Client: The target is UPF0102 protein CT2262 from Chlorobaculum tepidum: MNAPQWLGAEGEKIAARHLAAKGYRIVARNYRFHRNEIDIIAFDGEALCFIEVKTRASLGKGHPAESVTRSKQKEIARAAAGYLASLDDPWITCRFDVIAVLALSIDERSIRKYEIEHIKAAFMVGDKG

The starting nanobody, numbered sequentially along its chain, is: EVQLVESGGRLVRTGGSLRLSCAASGFTFGLNNMGWFRQAPGKEREVVAAIFGIVGTPWHADFVKGRFTISRDNAKNTVYLQMNSLKPEDTAVYYCAARGLDLDRVRSQRKDYWGQGTQVTVSS

Computed backbone of the complex, before any changes:
Amino acid sequence: MNAPQWLGAEGEKIAARHLAAKGYRIVARNYRFHRNEIDIIAFDGEALCFIEVKTRASLGKGHPAESVTRSKQKEIARAAAGYLASLDDPWITCRFDVIAVLALSIDERSIRKYEIEHIKAAFMVGDKG
Amino acid sequence: EVQLVESGGRLVRTGGSLRLSCAASGFTFGLNNMGWFRQAPGKEREVVAAIFGIVGTPWHADFVKGRFTISRDNAKNTVYLQMNSLKPEDTAVYYCAARGLDLDRVRSQRKDYWGQGTQVTVSS
Repeated sequence: MNAPQWLGAEGEKIAARHLAAKGYRIVARNYRFHRNEIDIIAFDGEALCFIEVKTRASLGKGHPAESVTRSKQKEIARAAAGYLASLDDPWITCRFDVIAVLALSIDERSIRKYEIEHIKAAFMVGDKG
Repeated sequence: EVQLVESGGRLVRTGGSLRLSCAASGFTFGLNNMGWFRQAPGKEREVVAAIFGIVGTPWHADFVKGRFTISRDNAKNTVYLQMNSLKPEDTAVYYCAARGLDLDRVRSQRKDYWGQGTQVTVSS
């Protein structure tokens, strides 16, 4: 059973605020390239980060910090390649991150309390991935 | 320790072809961007081609588009630059380079590694 779409949108807002508070510079949200998308694209200093946000209610299935599936990793990588092709910086350094948002309390369509975990360099799509 | 060793530079005629190789050790390609830069006498070093490590996507500068192709062979830990339709303007020292991230810092910082360079000379 899938989480409501508003829950994911709220989780992404929380993640974006978290990143801004940590000094990240967000350059895109909900970036789409063909059928693939990336939730947040942001700089952490000199690193361009492609960030997947996973949001779950505390009673939901699976922990939000669980690894991203291989299929989803490939989708994110395709979107990242599209973004990189559009840049005027051929030597930019990149990584893939996961931000896990666990909603601890919900009021109507709002997350009131939450826990957040930011997993830097959470996966690679290279030759041994 | 990271080491990058170029080979393949030599004298070729205009219109000729050449393949440069860069043998790499001390890191994983998937964690590092790799690429080729060149520097002609009296000019700034410029990027020729690159591979973005995390996605494996090649990039080529406009001035070499359709003539040069970057590739990598993960089994050999080697990055190549296939150079076709060479012009005198391509005469330069070609450098293999790699860039990764130092994730141990408060903020992620780049770390660059360079080979010693290999001379390519294109005669008319």

Consultant: Every structure here, and every gain, loss or neutral effect, is computed rather than measured.

Client: The first variant changes the binder's glycine 30 to lysine, isoleucine 54 to methionine and serine 108 to histidine. Gly30 in CDR1 grazes target Met124 and Asp127, Ile54 in CDR2 rests on target Phe50, Cys94, Arg95 and Phe96, and Ser108 in CDR3 hydrogen-bonds to target Asp44 and Arg95. Is binding tightened or loosened?

Consultant: Loosened, by the look of the prediction. Lys30 meets target Met124, Met54 shifts toward target Phe123, and His108 keeps only the bond to Asp44. Losing the Arg95 bond may matter, but no mutation is isolated.

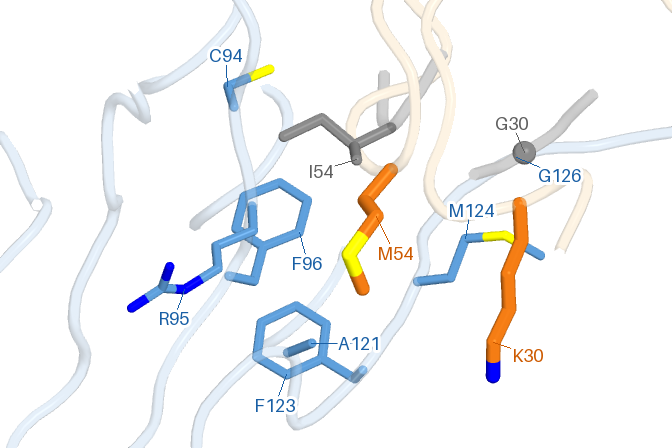
Isoleucine 54 to methionine and glycine 30 to lysine near target Arg95, Phe123 and Met124, with old side chains gray, new ones orange and target residues blue. Here and below, any dashes link polar atoms that lie close in one sampled model; the discussion ignores those that don't recur across predictions.

Client: Explain briefly how isoleucine 54 to leucine, in that patch around target Phe96, changes binding.

Consultant: It leaves predicted binding as is, so the starting design remains our template. Leu54 loses target Phe50 but keeps the other neighbors and adds a backbone hydrogen bond with target Gly126. The two isomers seem interchangeable here.

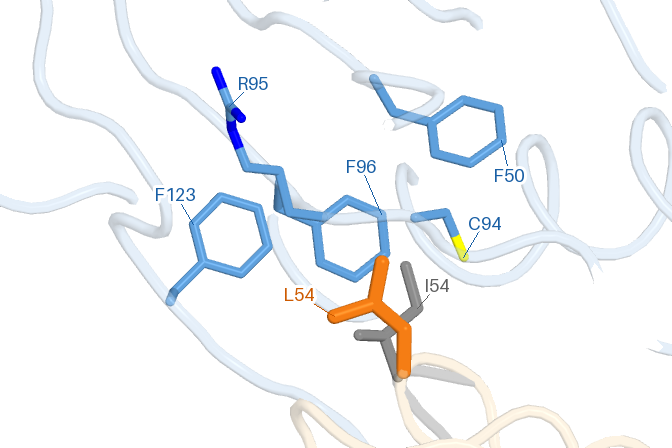
Isoleucine 54 to leucine, with target Phe50, Cys94, Arg95 and Phe96.

Client: In CDR1, Asn33 lies against target Trp91 and hydrogen-bonds to the backbone of target Ile92. Should asparagine 33 to leucine go into affinity maturation?

Consultant: No; it is predicted to undermine binding. Leu33 touches target Trp91, Ile92 and Thr93, but its side chain cannot hydrogen-bond. This stretch of backbone probably needs a polar partner.

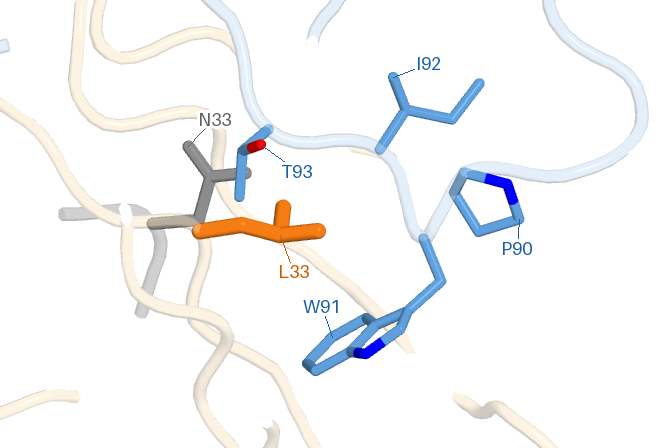
Asparagine 33 to leucine, with target Trp91, Ile92 and Thr93.

Client: Take asparagine 33 to tryptophan, arginine 99 to valine and arginine 110 to tryptophan. Like Asn33, CDR3's Arg99 contacts target Trp91, also bonding to its backbone, while Arg110 forms a salt bridge with target Glu46. Tighter or looser?

Consultant: Far looser in the prediction, with no reliable placement of the binder. Contacts cannot explain this, though disturbing two partners of Trp91 is a plausible cause.

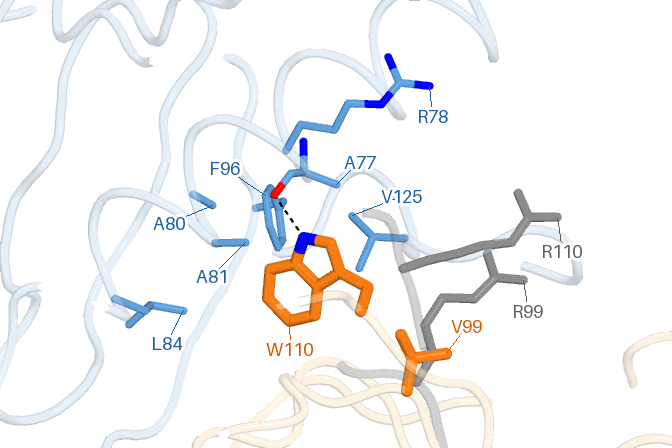
Arginine 110 to tryptophan and arginine 99 to valine, with the old binder overlaid on the new pose near target Ala77, Leu84 and Phe96.

Client: How does isoleucine 54 to valine, shortening the side chain against target Phe50 and Phe96, change binding?

Consultant: Computed binding stays about level, and the template stands. Val54 gives up Phe50, still covers target Cys94 through Phe96, and bonds backbone to backbone with target Gly126. The extra carbon appears dispensable.

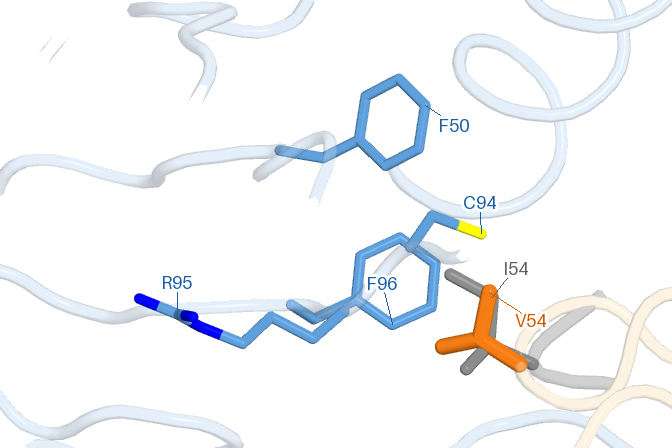
Isoleucine 54 to valine, with target Phe50, Cys94, Arg95 and Phe96.

Client: Should leucine 31 to glycine, isoleucine 54 to alanine and leucine 103 to isoleucine go forward? Leu31 leans on target Met124, Ile54 covers the Phe96 patch, and Leu103 skims target Arg95 and Ala121.

Consultant: No; they are expected to weaken binding. Ile103 settles against target Arg95 and Lys120, but Gly31 hardly reaches the target and Ala54 packs only against Phe96. Lost nonpolar contact may contribute, though the effects cannot be separated.

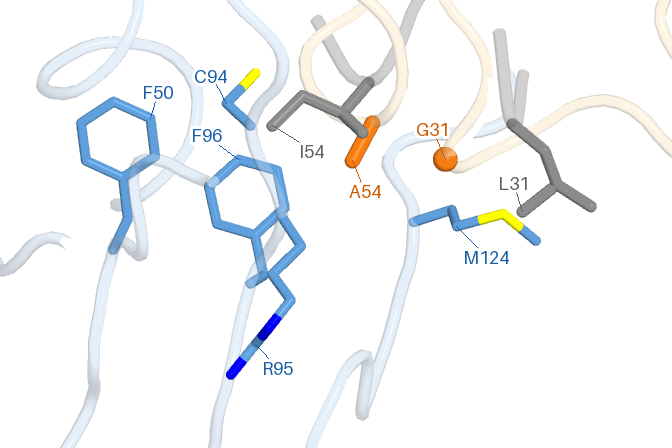
Isoleucine 54 to alanine and leucine 31 to glycine, with target Phe96 and Met124.

Client: In CDR2, Ala50 touches target Trp91, Phe52 touches target Leu84, Pro90 and Ile92, and Trp59 also meets Pro90. With alanine 50 to isoleucine, phenylalanine 52 to isoleucine and tryptophan 59 to asparagine, is binding tightened or loosened?

Consultant: Loosened, as modelled. Both isoleucines reach Trp91, and Ile50 meets Pro90, but Ile52 loses the old ring's partners and Asn59 only brushes Pro90. Aromatic faces pack well against proline, so removing both may be the cost.

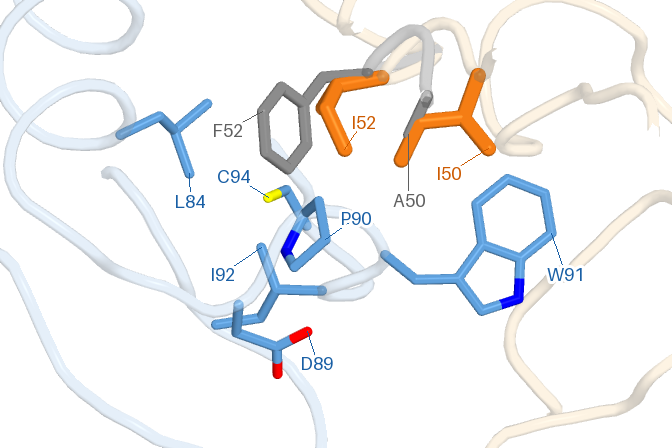
Phenylalanine 52 to isoleucine and alanine 50 to isoleucine, with target Leu84, Pro90 and Trp91.

Client: CDR3's Gly100 scarcely contacts target Thr93. What does glycine 100 to asparagine do?

Consultant: It erodes predicted binding. Asn100 finds no lasting partner, and contacts elsewhere shift both ways without clearly explaining the loss. Perhaps the loop needs glycine's backbone freedom.

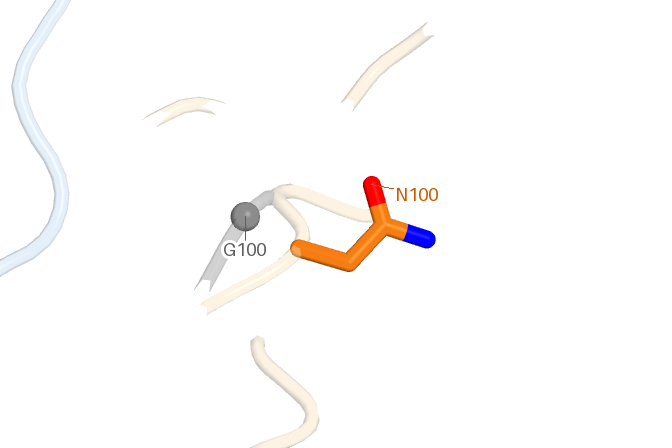
Glycine 100 to asparagine, with no target residue close enough to draw.

Client: Do methionine 34 to asparagine, valine 55 to tryptophan and arginine 99 to tyrosine belong in affinity maturation? Met34 grazes target Trp91, Val55 sits on target Ala77 and Phe96, and Arg99 holds target Trp91 and Thr93.

Consultant: No; predicted binding falls sharply, and no trustworthy pose emerges. Position 34 usually faces a nanobody's core, where asparagine fits poorly. Both severely weakened variants also replace Arg99, which is suggestive without isolating it.

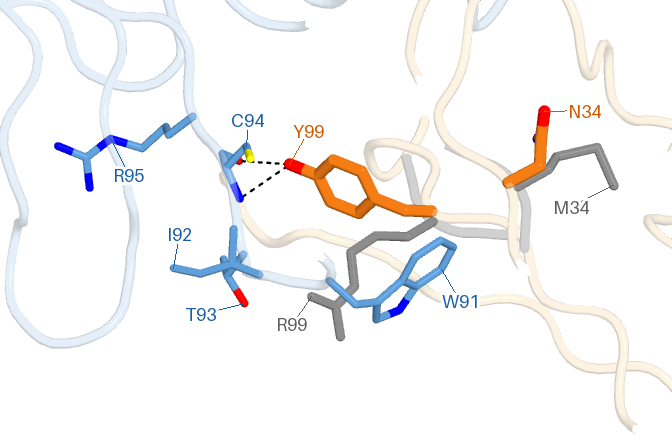
Arginine 99 to tyrosine and methionine 34 to asparagine, with the old binder overlaid on the new pose near target Trp91 and Thr93.

Client: Binder Arg110 pairs with the charge of target Glu46. With arginine 110 to alanine, is binding tightened or loosened?

Consultant: Tightened, according to the prediction, and this becomes the template. Ala110 and Ser108 both hydrogen-bond to Glu46 through their backbones, while binder Leu103 meets target Arg95 and binder Arg107 meets target Gly45. A small residue probably lets CDR3 settle closer, outweighing the salt bridge.

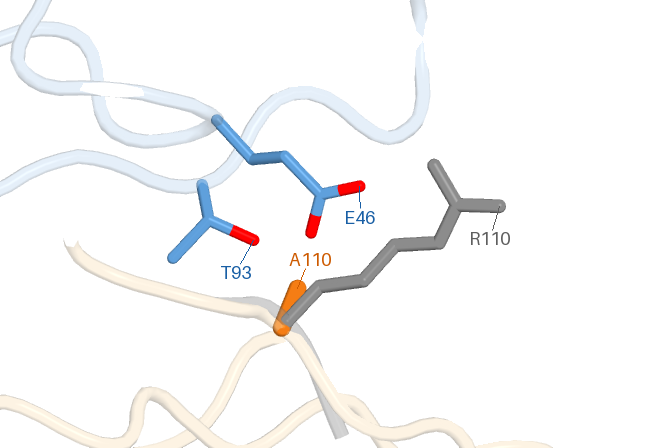
Arginine 110 to alanine, with target Glu46 and Thr93.

Client: Binder Ser108 now bonds to target Asp44, Glu46 and Arg95. Explain how serine 108 to tryptophan changes binding.

Consultant: It leaves modelled binding about the same and is not kept. Trp108 lies against target Asp44 and Gly45, with backbone bonds to Asp44 and Glu46. That may offset losing the Arg95 bond and some packing by binder Leu101.

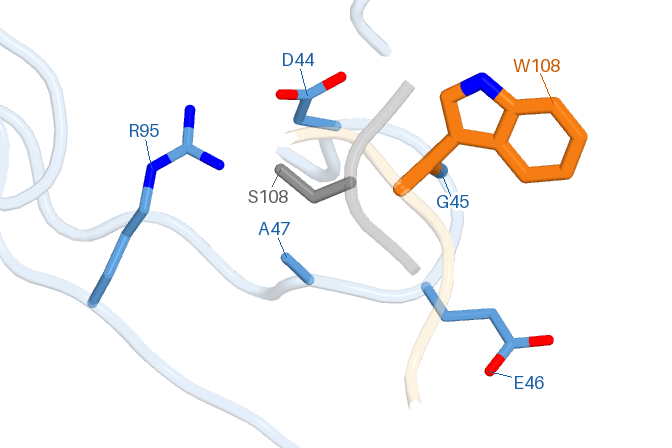
Serine 108 to tryptophan, with target Asp44, Gly45, Glu46 and Arg95.

Client: Should methionine 34 to isoleucine, phenylalanine 52 to tyrosine and arginine 107 to proline go forward? Met34 skims target Trp91, Phe52 covers target Leu84, Pro90 and Ile92, and Arg107 touches target Gly45 and bonds to the backbone of target Gly23.

Consultant: Yes; together they boost predicted binding and join the template. Tyr52 keeps Leu84 and Pro90 and hydrogen-bonds to the backbone of target Asp89. Pro107 rests on target Asp44 and Gly45, while Ile34 stays peripheral. The added hydroxyl or a stiffer CDR3 could help, but neither is tested alone.

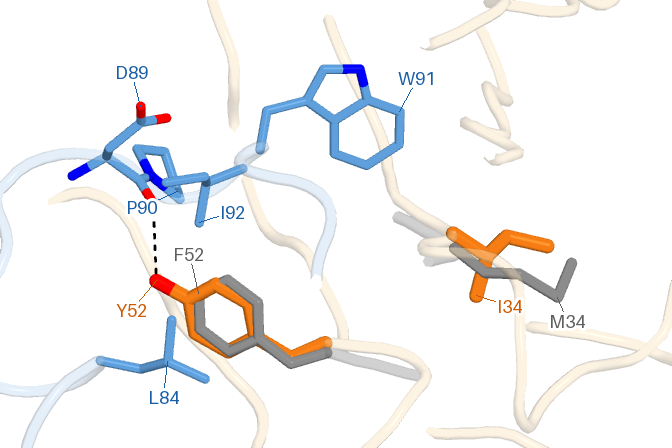
Phenylalanine 52 to tyrosine and methionine 34 to isoleucine, with target Leu84, Asp89, Pro90 and Trp91.

Client: Consider isoleucine 34 to methionine, isoleucine 54 to glycine and aspartate 102 to arginine. Ile34 brushes target Trp91, Ile54 covers the target's Phe96 patch, and Asp102 has no stable partner. Tighter or looser?

Consultant: Seemingly neither in the prediction, so the template holds. Gly54 loses the packing but makes a backbone bond with target Val125, and the other two remain largely uninvolved. A side chain at 54 appears optional in this setting.

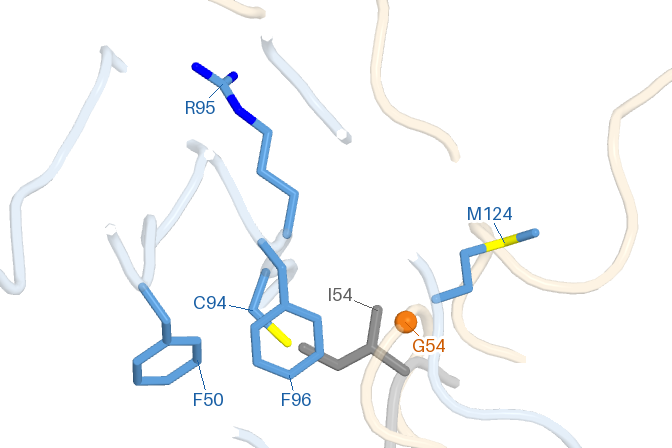
Isoleucine 54 to glycine, with target Phe50, Cys94, Arg95 and Phe96.

Client: Besides that packing, the template's Ile54 shares a backbone bond with target Gly126. How does isoleucine 54 to tyrosine change binding?

Consultant: It boosts computed binding slightly and enters the template. Tyr54 loses target Phe50, keeps Cys94 through Phe96, reaches target Ala121 and Met124, and moves its backbone bond to target Val125. The broad ring may gain a little by spanning both segments.

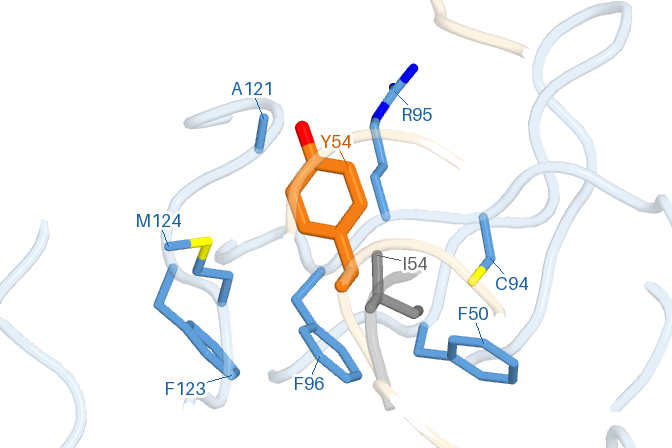
Isoleucine 54 to tyrosine, with target Arg95, Phe96, Ala121 and Met124.

Client: Should isoleucine 34 to methionine, tyrosine 54 to alanine and aspartate 102 to asparagine go into affinity maturation? Tyr54 spans those segments, Ile34 grazes target Trp91, and Asp102 holds nothing steadily.

Consultant: Optional; predicted binding seems unaffected, and the template is unchanged. Ala54 retains target Phe96 and the backbone bond with target Val125, again suggesting that bulk here adds little.

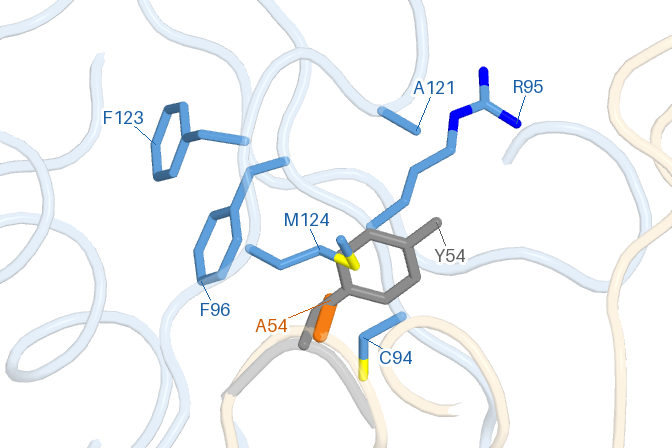
Tyrosine 54 to alanine, with target Arg95, Phe96, Ala121 and Met124.

Client: Which design comes out best?

Consultant: The one carrying methionine 34 to isoleucine, phenylalanine 52 to tyrosine, isoleucine 54 to tyrosine, arginine 107 to proline and arginine 110 to alanine. It is predicted to bind far better than the start, with moderate confidence in the interface.

Its sequence is: EVQLVESGGRLVRTGGSLRLSCAASGFTFGLNNIGWFRQAPGKEREVVAAIYGYVGTPWHADFVKGRFTISRDNAKNTVYLQMNSLKPEDTAVYYCAARGLDLDRVPSQAKDYWGQGTQVTVSS

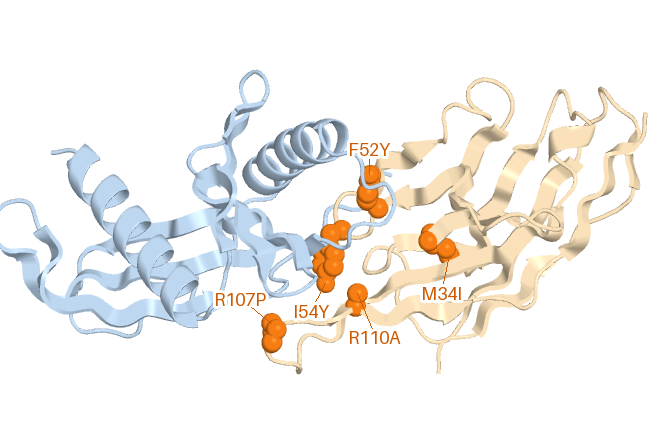
The final complex, with the target pale blue, the binder pale orange and side chains that differ from the start as orange spheres.

Client: So what does this target want from a binder?

Consultant: The predictions favor enclosing target Pro90 and Trp91. Binder Val47, Tyr52 and Trp59 surround the proline, while binder Phe37, Ala50 and Ala97 line the tryptophan. Binder Asn33 and Arg99 supply polar partners for that loop's backbone.

Nearby, nonpolar Leu31, Val55 and Leu101 on the binder cover target Met124, Phe96 and Thr93 respectively. Binder position 54 accepts many sizes, with a slight preference for tyrosine. Along target Asp44 through Glu46, the predictions favor backbone hydrogen bonds from CDR3, with small alanine at 110, serine or tryptophan at 108, and possibly proline at 107.

They argue against leucine at 33, asparagine in place of Gly100, and keeping Arg110 merely for its salt bridge. Less certainly, because those mutations come in groups, they also discourage replacing Arg99 or stripping the aromatic rings from 52 and 59.